# Tuning a nanobody against a Thermoleophilia monooxygenase

The target is the antibiotic biosynthesis monooxygenase from Thermoleophilia.

Target sequence: MAETVVVAVFNTKEGKEEALAEGLRNATEQTHKEEGCLLYALHRDVQEPTRFALIERWRSREDLDAHLQQPYITALGEIAGEILADPPQVHIMEPAPAGDAAKGALSGS

Starting nanobody, numbered sequentially along the chain: QVQLVESGGGLVQAGGSLRLSCAASGSILIIFSMGWYRQAPGKERELVAAIYILNYIKYADSVKGRFTISRDNAKNTVYLQMNSLKPEDTAVYYCNFDAVVEVDGRDRQLDYWGKGTPVTVSS

Predicted starting complex, target first:
């Protein structure tokens, strides 16, 4: 079973940054309880306050699918139209190892 | 591979309602978006409504408040509830999935389209 990596980028409407931050913080707390979640790390862009990113590792693609159907994720969708300027940019990725193995690995905490 | 089957179109009087369904057959790994487009004669195909990954939902301005998109993940099916229909809604409605599938041992993101289901709204 190969791990699945996700990079998700969110862009809010101006003035909606803290609403997204709160929603994503809640989703992060719930997501960390999922057995299939190996990493789910929320980030804010330092130059563009409307931009957020999640960097994720999932035990399997099936676990990612199950995550996307959780109530706290679908609840974000219900408010996304009021908060987001664009659809989320979601990239499903696999590792492409290079260089030093330790520095090239995406580690979870 | 993946095939999309639409149903629910037809002829309806202005002010009426229709519910469109679109089911995907075949093996889908990840769904990035699923939704509905429409094309009236002599016009370009336009987005009506879509559900994107993480449940972001977008509607065309012309249908907001009248149409509702929803999905059934267990059945890989997307629905469009169309209420308060107007003659301007007359078009062929196409289902679209943007999805990751396995092709020749590799994951590929591909657009899939249904054959279309005609909707006619008479005045």
């Amino acid at each position: 079973m190969a791990e699945t990596v996700v990079v998700a980028v969110f862009n809010t409407k101006e003035g909606k940054e803290e609403a997204l931050a709160e929603g994503l913080r809640n989703a992060t707390e719930q997501t960390h309880k999922e057995e299939g979640c190996l990493l789910y790390a929320l980030h804010r862009d330092v130059q563009e306050p409307t931009r957020f990113a999640l960097i994720e590792r999932w035990r399997s693609r099936e676990d990612l699918d199950a995550h996307l159907q959780q109530p706290y994720i679908t609840a974000l969708g219900e408010i996304a139209g009021e908060i987001l300027a664009d659809p989320p940019q979601v990239h499903i990725m696999e590792p492409a190892p290079a260089g030093d193995a330790a520095k090239g690995a995406l580690s979870g905490s | 591979q993946v095939q999309l089957v639409e149903s629910g179109g037809g002829l309806v009087q202005a002010g009426g309602s229709l519910r469109l369904s679109c089911a995907a057959s075949g093996s889908i790994l990840i769904i990035f978006s699923m939704g509905w487009y429409r094309q009236a004669p002599g016009k370009e195909r336009e987005l009506v409504a879509a559900i994107y990954i993480l449940n972001y939902i977008k509607y065309a301005d012309s249908v907001k408040g009248r149409f509702t998109i929803s999905r059934d993940n267990a059945k890989n099916t997307v629905y469009l509830q169309m209420n308060s229909l107007k003659p301007e809604d007359t078009a062929v409605y196409y289902c679209n999935f943007d999805a990751v599938v396995e092709v020749d041992g590799r994951d590929r993101q591909l657009d899939y389209w249904g054959k279309g289901t005609p909707v006619t709204v008479s005045s």

All structures and effects on binding described here are computed by a model, not measured.

## The CDR1 and CDR2 surface

The first round combines p.Ile30Glu, p.Ile53Ser and p.Asn55Glu. In the starting binder, Ile30 rests against target Arg61 and Leu64, Ile53 against target Leu68 and Val90, and Asn55 against target Gly77. The set is predicted to be severely damaging, so the starting design remains the incumbent, the best so far. The variant cannot be placed reliably, plausibly because two hydrophobic contacts have turned polar.

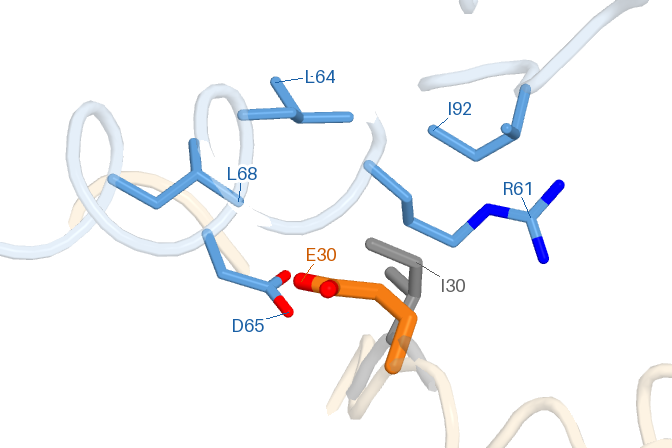
The p.Ile30Glu variant is laid onto the earlier pose, with the old side chain gray, the new one orange and target residues, including Arg61, Leu64 and Asp65, blue. Dashes in these pictures mark polar contacts in a single prediction; a bond that most other predictions lack is treated as absent in the text.

Round two tries p.Leu29Gln and p.Tyr52Met, at residues touching target Arg61 and Pro87 respectively. The pair is predicted to be tolerated, with no real change, and the incumbent stays. Binder Gln29 adds a hydrogen bond to Arg61 and Met52 still covers Pro87, suggesting that neither original side chain is indispensable.

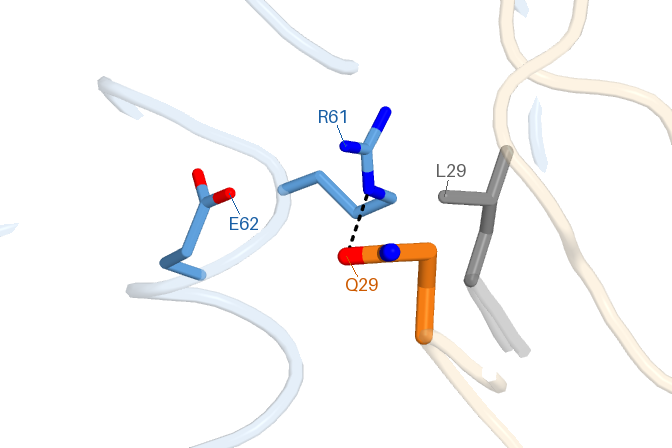
The p.Leu29Gln mutation is shown beside target Arg61 and Glu62.

Next come p.Ile30Leu, p.Leu54Thr and p.Asp107Asn. Binder Ile30 contacts target Arg61 and Leu64, Leu54 meets target Phe10 and Pro88, and Asp107 in CDR3 forms a salt bridge with Arg61. This round is predicted to be strongly damaging. There is no dependable pose to inspect, though neutralizing the aspartate and putting a small polar residue at position 54 are both plausible costs.

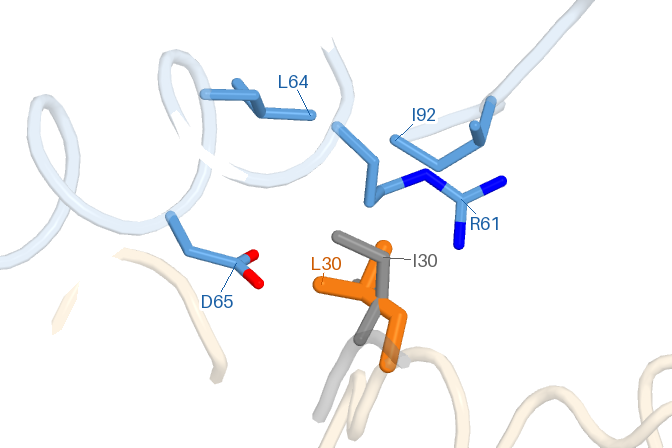
The p.Ile30Leu mutation appears among target Arg61, Leu64, Asp65 and Ile92.

In round four, p.Leu29Asp and p.Leu54Gln replace one leucine lying against target Arg61 and another against target Phe10 and Pro88. The predicted effect is damaging, and the binding geometry is uncertain. Since position 29 has already accepted a polar residue, suspicion falls more on the glutamine facing two nonpolar rings.

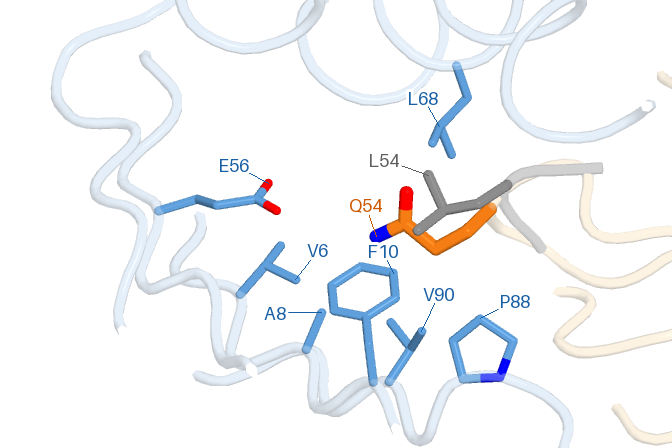
The p.Leu54Gln mutation is drawn with target residues including Phe10, Leu68, Pro88 and Val90.

Round five brings p.Ile30Leu, p.Phe32Tyr and p.Tyr52Ala. On the target, the isoleucine touches Arg61 and Leu64, the phenylalanine Val90 and Ile92, and the tyrosine Pro87. Together the mutations are predicted to be damaging. No reliable complex emerges, so altered branching, an added hydroxyl and a lost ring all remain candidate causes.

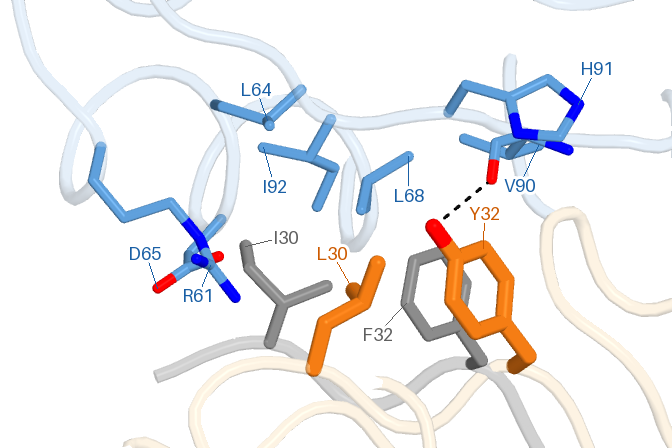
The p.Ile30Leu and p.Phe32Tyr mutations appear near target Arg61, Leu64, Val90 and Ile92.

## Along the target's Arg61 helix and Val90 strand

Round six pairs p.Leu29Gly, at the leucine touching target Arg61, with p.Glu102Asp, at a CDR3 residue with no persistent target contact. The pair is predicted to be advantageous and becomes the incumbent. Binder Gly29 only grazes Arg61, and Asp102 has no steady partner either, so these contacts do not explain the gain. Glycine may let CDR1 settle differently, since binder Ile30 now also reaches target Asp65, Leu68 and Ile92.

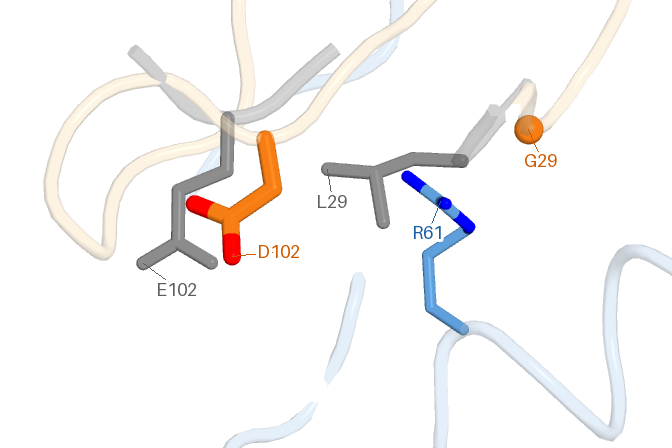
The p.Leu29Gly and p.Glu102Asp mutations are shown with target Arg61.

On that background come p.Ile30Val, p.Tyr52Phe and p.Ile53Thr. Binder Ile30 holds the broad patch just described, while Tyr52 and Ile53 touch target Pro87 and Val90 respectively. The combination is predicted to be damaging. Positions 52 and 53 keep their partners and binder Leu54 picks up target Leu76, but Val30 reaches only target Arg61 and Leu64. Valine may simply be too short to fill the site.

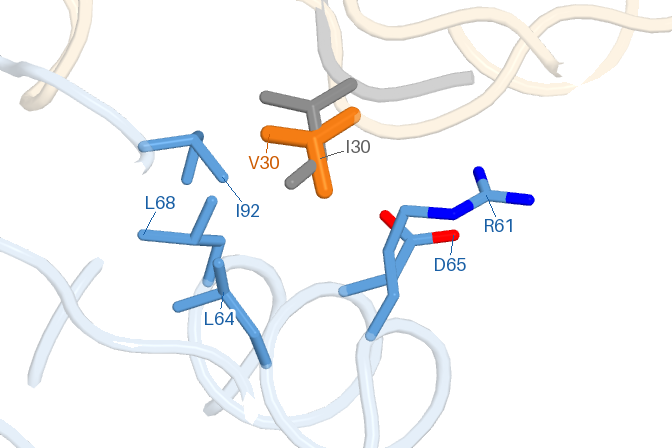
The p.Ile30Val mutation sits among target Arg61, Leu64, Asp65, Leu68 and Ile92.

Round eight introduces p.Gly29Ala, p.Phe32Met and p.Asn55Gly. The old residues respectively skim target Arg61, cover target Val90 and Ile92, and lean on target Gly77. This set is predicted to be advantageous, and all three mutations carry forward. Binder Ala29 and Asp107 now nestle against Arg61, Met32 retains both strand contacts, and Gly55 scarcely meets Gly77. The added methyl or the flexible methionine may improve the fit, but their contributions cannot be separated.

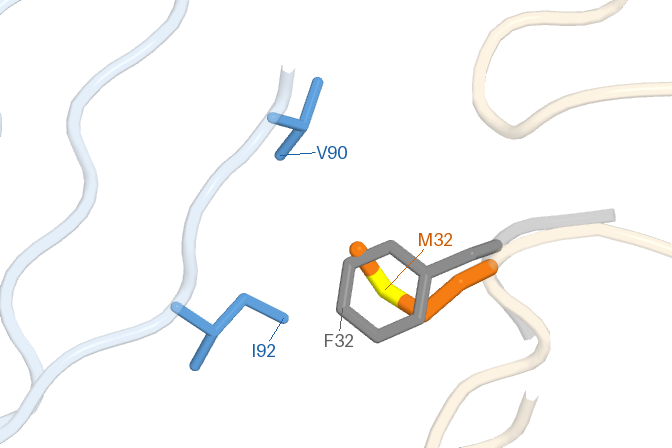
The p.Phe32Met mutation is shown against target Val90 and Ile92.

## CDR3 and the charged residues it faces

In round nine, p.Tyr52Gln replaces the ring on target Pro87, and p.Asp107Trp the aspartate that lies against target Arg61 and pairs with its charge. The result is predicted to be severely damaging. Binder Trp107 touches target Thr4, Arg61 and Ile92 but cannot form the salt bridge, and Gln52 hardly reaches Pro87. Binder Ile30 also loses target Leu68, and binder Tyr56 its hydrogen bond to the backbone of target Ala85. Extra bulk apparently cannot repay these losses.

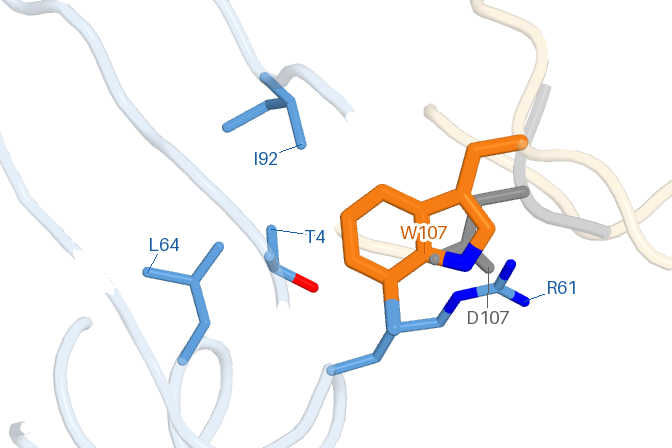
The p.Asp107Trp mutation appears with target Thr4, Arg61, Leu64 and Ile92.

Round ten applies p.Arg106Lys and p.Asp107Tyr to residues that form salt bridges with target Glu94 and Arg61 respectively. A strongly damaging effect is predicted. The tyrosine still lies against Arg61, but both bridges are gone, a likely cause. Lysine keeps the positive charge yet finds no stable partner, perhaps lacking arginine's reach.

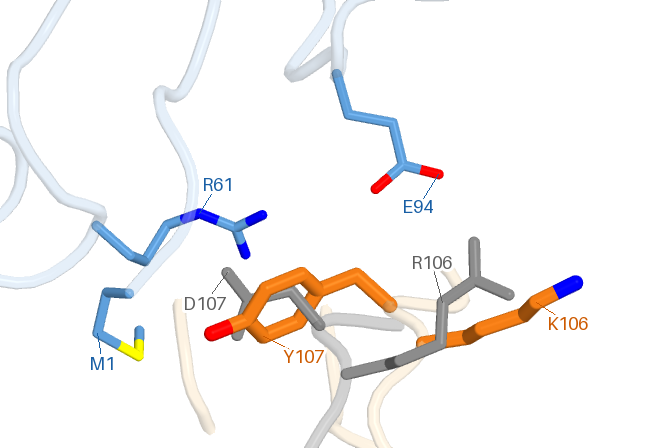
The p.Asp107Tyr and p.Arg106Lys mutations are drawn with target Met1, Arg61 and Glu94.

The next round combines p.Ile30Phe, p.Ile53Leu and p.Asp107Trp. Binder Ile30 contacts target Arg61, Leu64, Leu68 and Ile92, Ile53 spans target Leu68 and Val90, and Asp107 pairs with Arg61. The trio is predicted to be highly damaging. The phenylalanine trades Arg61 for target Asp65, the leucine loses Val90, and the tryptophan makes the same contacts as in round nine. Binder Ala29 leaves Arg61, while binder Asp102 takes over the salt bridge, apparently an inadequate replacement.

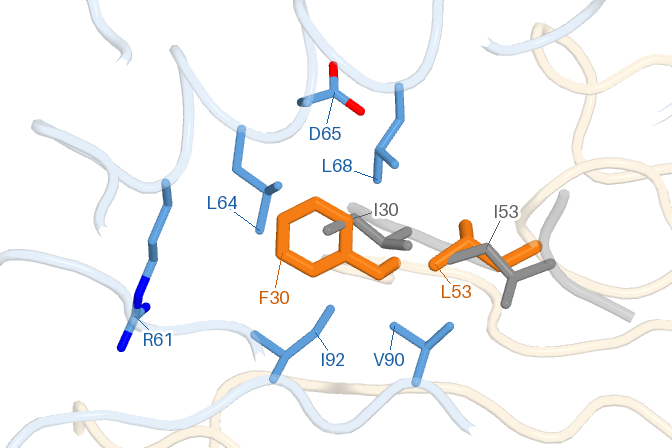
The p.Ile30Phe and p.Ile53Leu mutations appear near target Leu64, Leu68, Val90 and Ile92.

## Target Pro88 and Arg61

Round twelve makes p.Met34Val, p.Leu54Ile and p.Ala99Val. Of these binder residues, only Leu54 consistently touches the target, at Phe10 and Pro88. Predicted to be advantageous, the set becomes the incumbent. The isoleucine keeps Pro88 and exchanges Phe10 for target Ile73. Its branching may suit this nonpolar site, though the two valines could also help indirectly by shaping the loops.

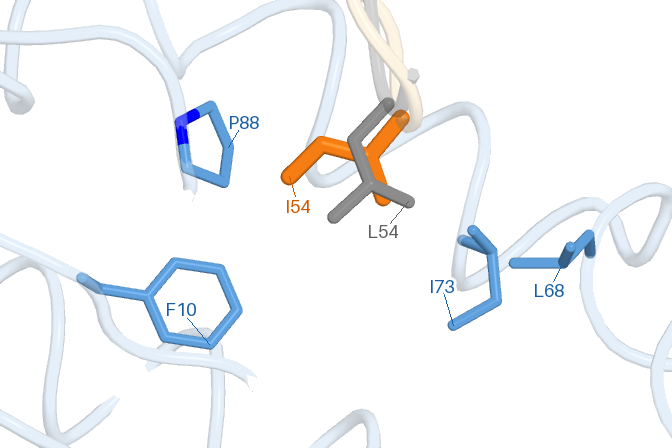
The p.Leu54Ile mutation is shown among target Phe10, Leu68, Ile73 and Pro88.

Then p.Ile53Leu and p.Asp107Arg alter the contact with target Leu68 and Val90 and the salt bridge to target Arg61. They are predicted to be severely damaging. The leucine keeps both partners, whereas the new arginine puts positive charge beside Arg61, making repulsion the likelier cause. Binder Ala29 and Ile30 both lose Arg61, although binder Asp102 again pairs with it.

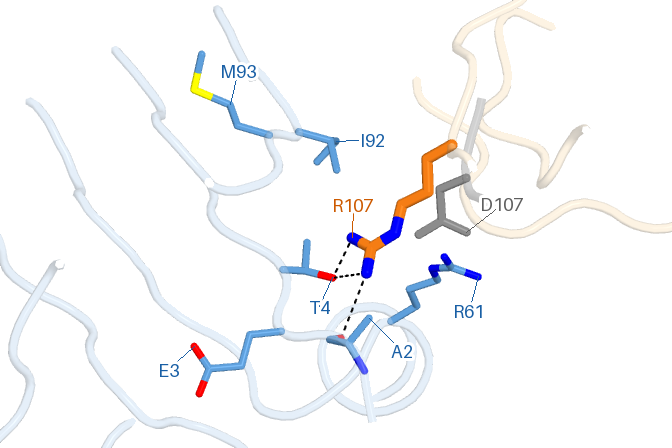
The p.Asp107Arg mutation is drawn with target residues including Thr4, Arg61 and Ile92.

Round fourteen tests p.Tyr52Ser, p.Gly55Ser and p.Arg106Tyr. The tyrosine rests on target Pro87, the glycine brushes target Gly77, and the arginine pairs with target Glu94. The predicted effect is strongly damaging. Binder Ser55 meets Gly77 more fully, but Ser52 only skims target Pro88 and Tyr106 has no lasting contact. Binder Ile30 and Ile54 also lose target Leu68 and Ile73 respectively, suggesting a wider loosening.

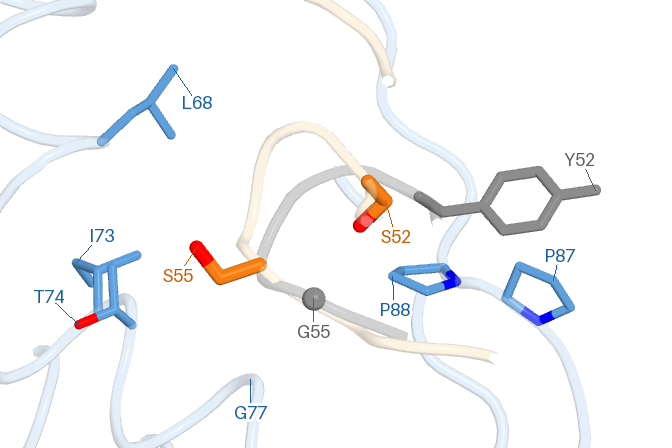
The p.Gly55Ser and p.Tyr52Ser mutations appear near target Ile73, Gly77, Pro87 and Pro88.

In round fifteen, p.Ile30Ser changes the side chain against target Arg61, Leu64 and Leu68, and p.Asp102Gly one that only grazes Arg61. The pair is predicted to be damaging. The serine hydrogen-bonds to target Asp65, the glycine remains marginal, and binder Val100 gains contact with Arg61. A polar bond is probably a poor exchange for burying the target's leucines.

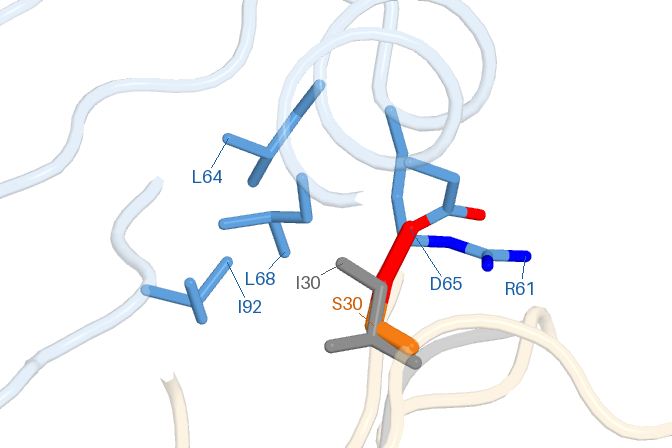
The p.Ile30Ser mutation is shown with target Arg61, Leu64, Asp65, Leu68 and Ile92.

Round sixteen combines p.Ile54Gln, p.Tyr56Val and p.Lys58Glu. Binder Ile54 touches target Ile73 and Pro88, Tyr56 spreads across target Ala80, Leu84, Asp86, Pro87 and Pro88, and binder Lys58 has no regular partner. These mutations are predicted to be highly damaging. The glutamine touches target Phe10 and Ile73, the valine retains only Ala80 and Pro88, and the glutamate just brushes Pro87. Losing the ring's broad coverage probably contributes, as may polarity at position 54.

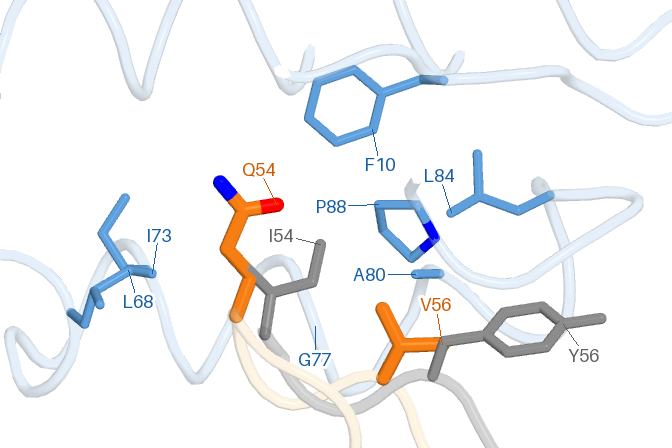
The p.Tyr56Val and p.Ile54Gln mutations appear near target Phe10, Ile73, Ala80, Leu84 and Pro88.

## The whole interface

The best design is the incumbent from round twelve, predicted to bind far better than the start, with a confidently modelled interface. It carries p.Leu29Ala, p.Phe32Met, p.Met34Val, p.Leu54Ile, p.Asn55Gly, p.Ala99Val and p.Glu102Asp.

Final sequence: QVQLVESGGGLVQAGGSLRLSCAASGSIAIIMSVGWYRQAPGKERELVAAIYIIGYIKYADSVKGRFTISRDNAKNTVYLQMNSLKPEDTAVYYCNFDVVVDVDGRDRQLDYWGKGTPVTVSS

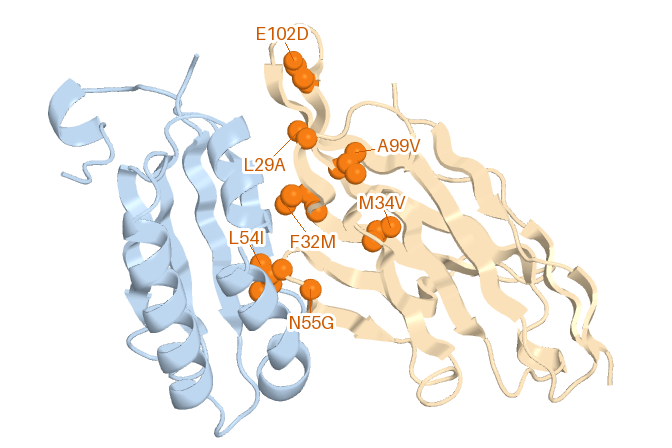
The final complex shows the target in pale blue and the binder in pale orange, with side chains that differ from the start as orange spheres.

Because every round changes several residues, preferences at single positions are inferences. The predictions favor a hydrophobic binder surface: Ile30 against target Leu64 and Leu68, methionine or phenylalanine at 32 over target Val90 and Ile92, Ile53 between Leu68 and Val90, and isoleucine or leucine at 54 beside target Pro88. They favor binder Tyr56 across the target's proline-containing loop, with tyrosine or methionine at 52. Small residues suit binder positions 29 and 55.

Beside this surface, the predictions favor two salt bridges, from binder Asp107 to target Arg61 and from binder Arg106 to target Glu94. They argue against breaking those pairs, reshaping Ile30, putting small residues at 52 or 56, and introducing polar side chains at 30, 53 or 54.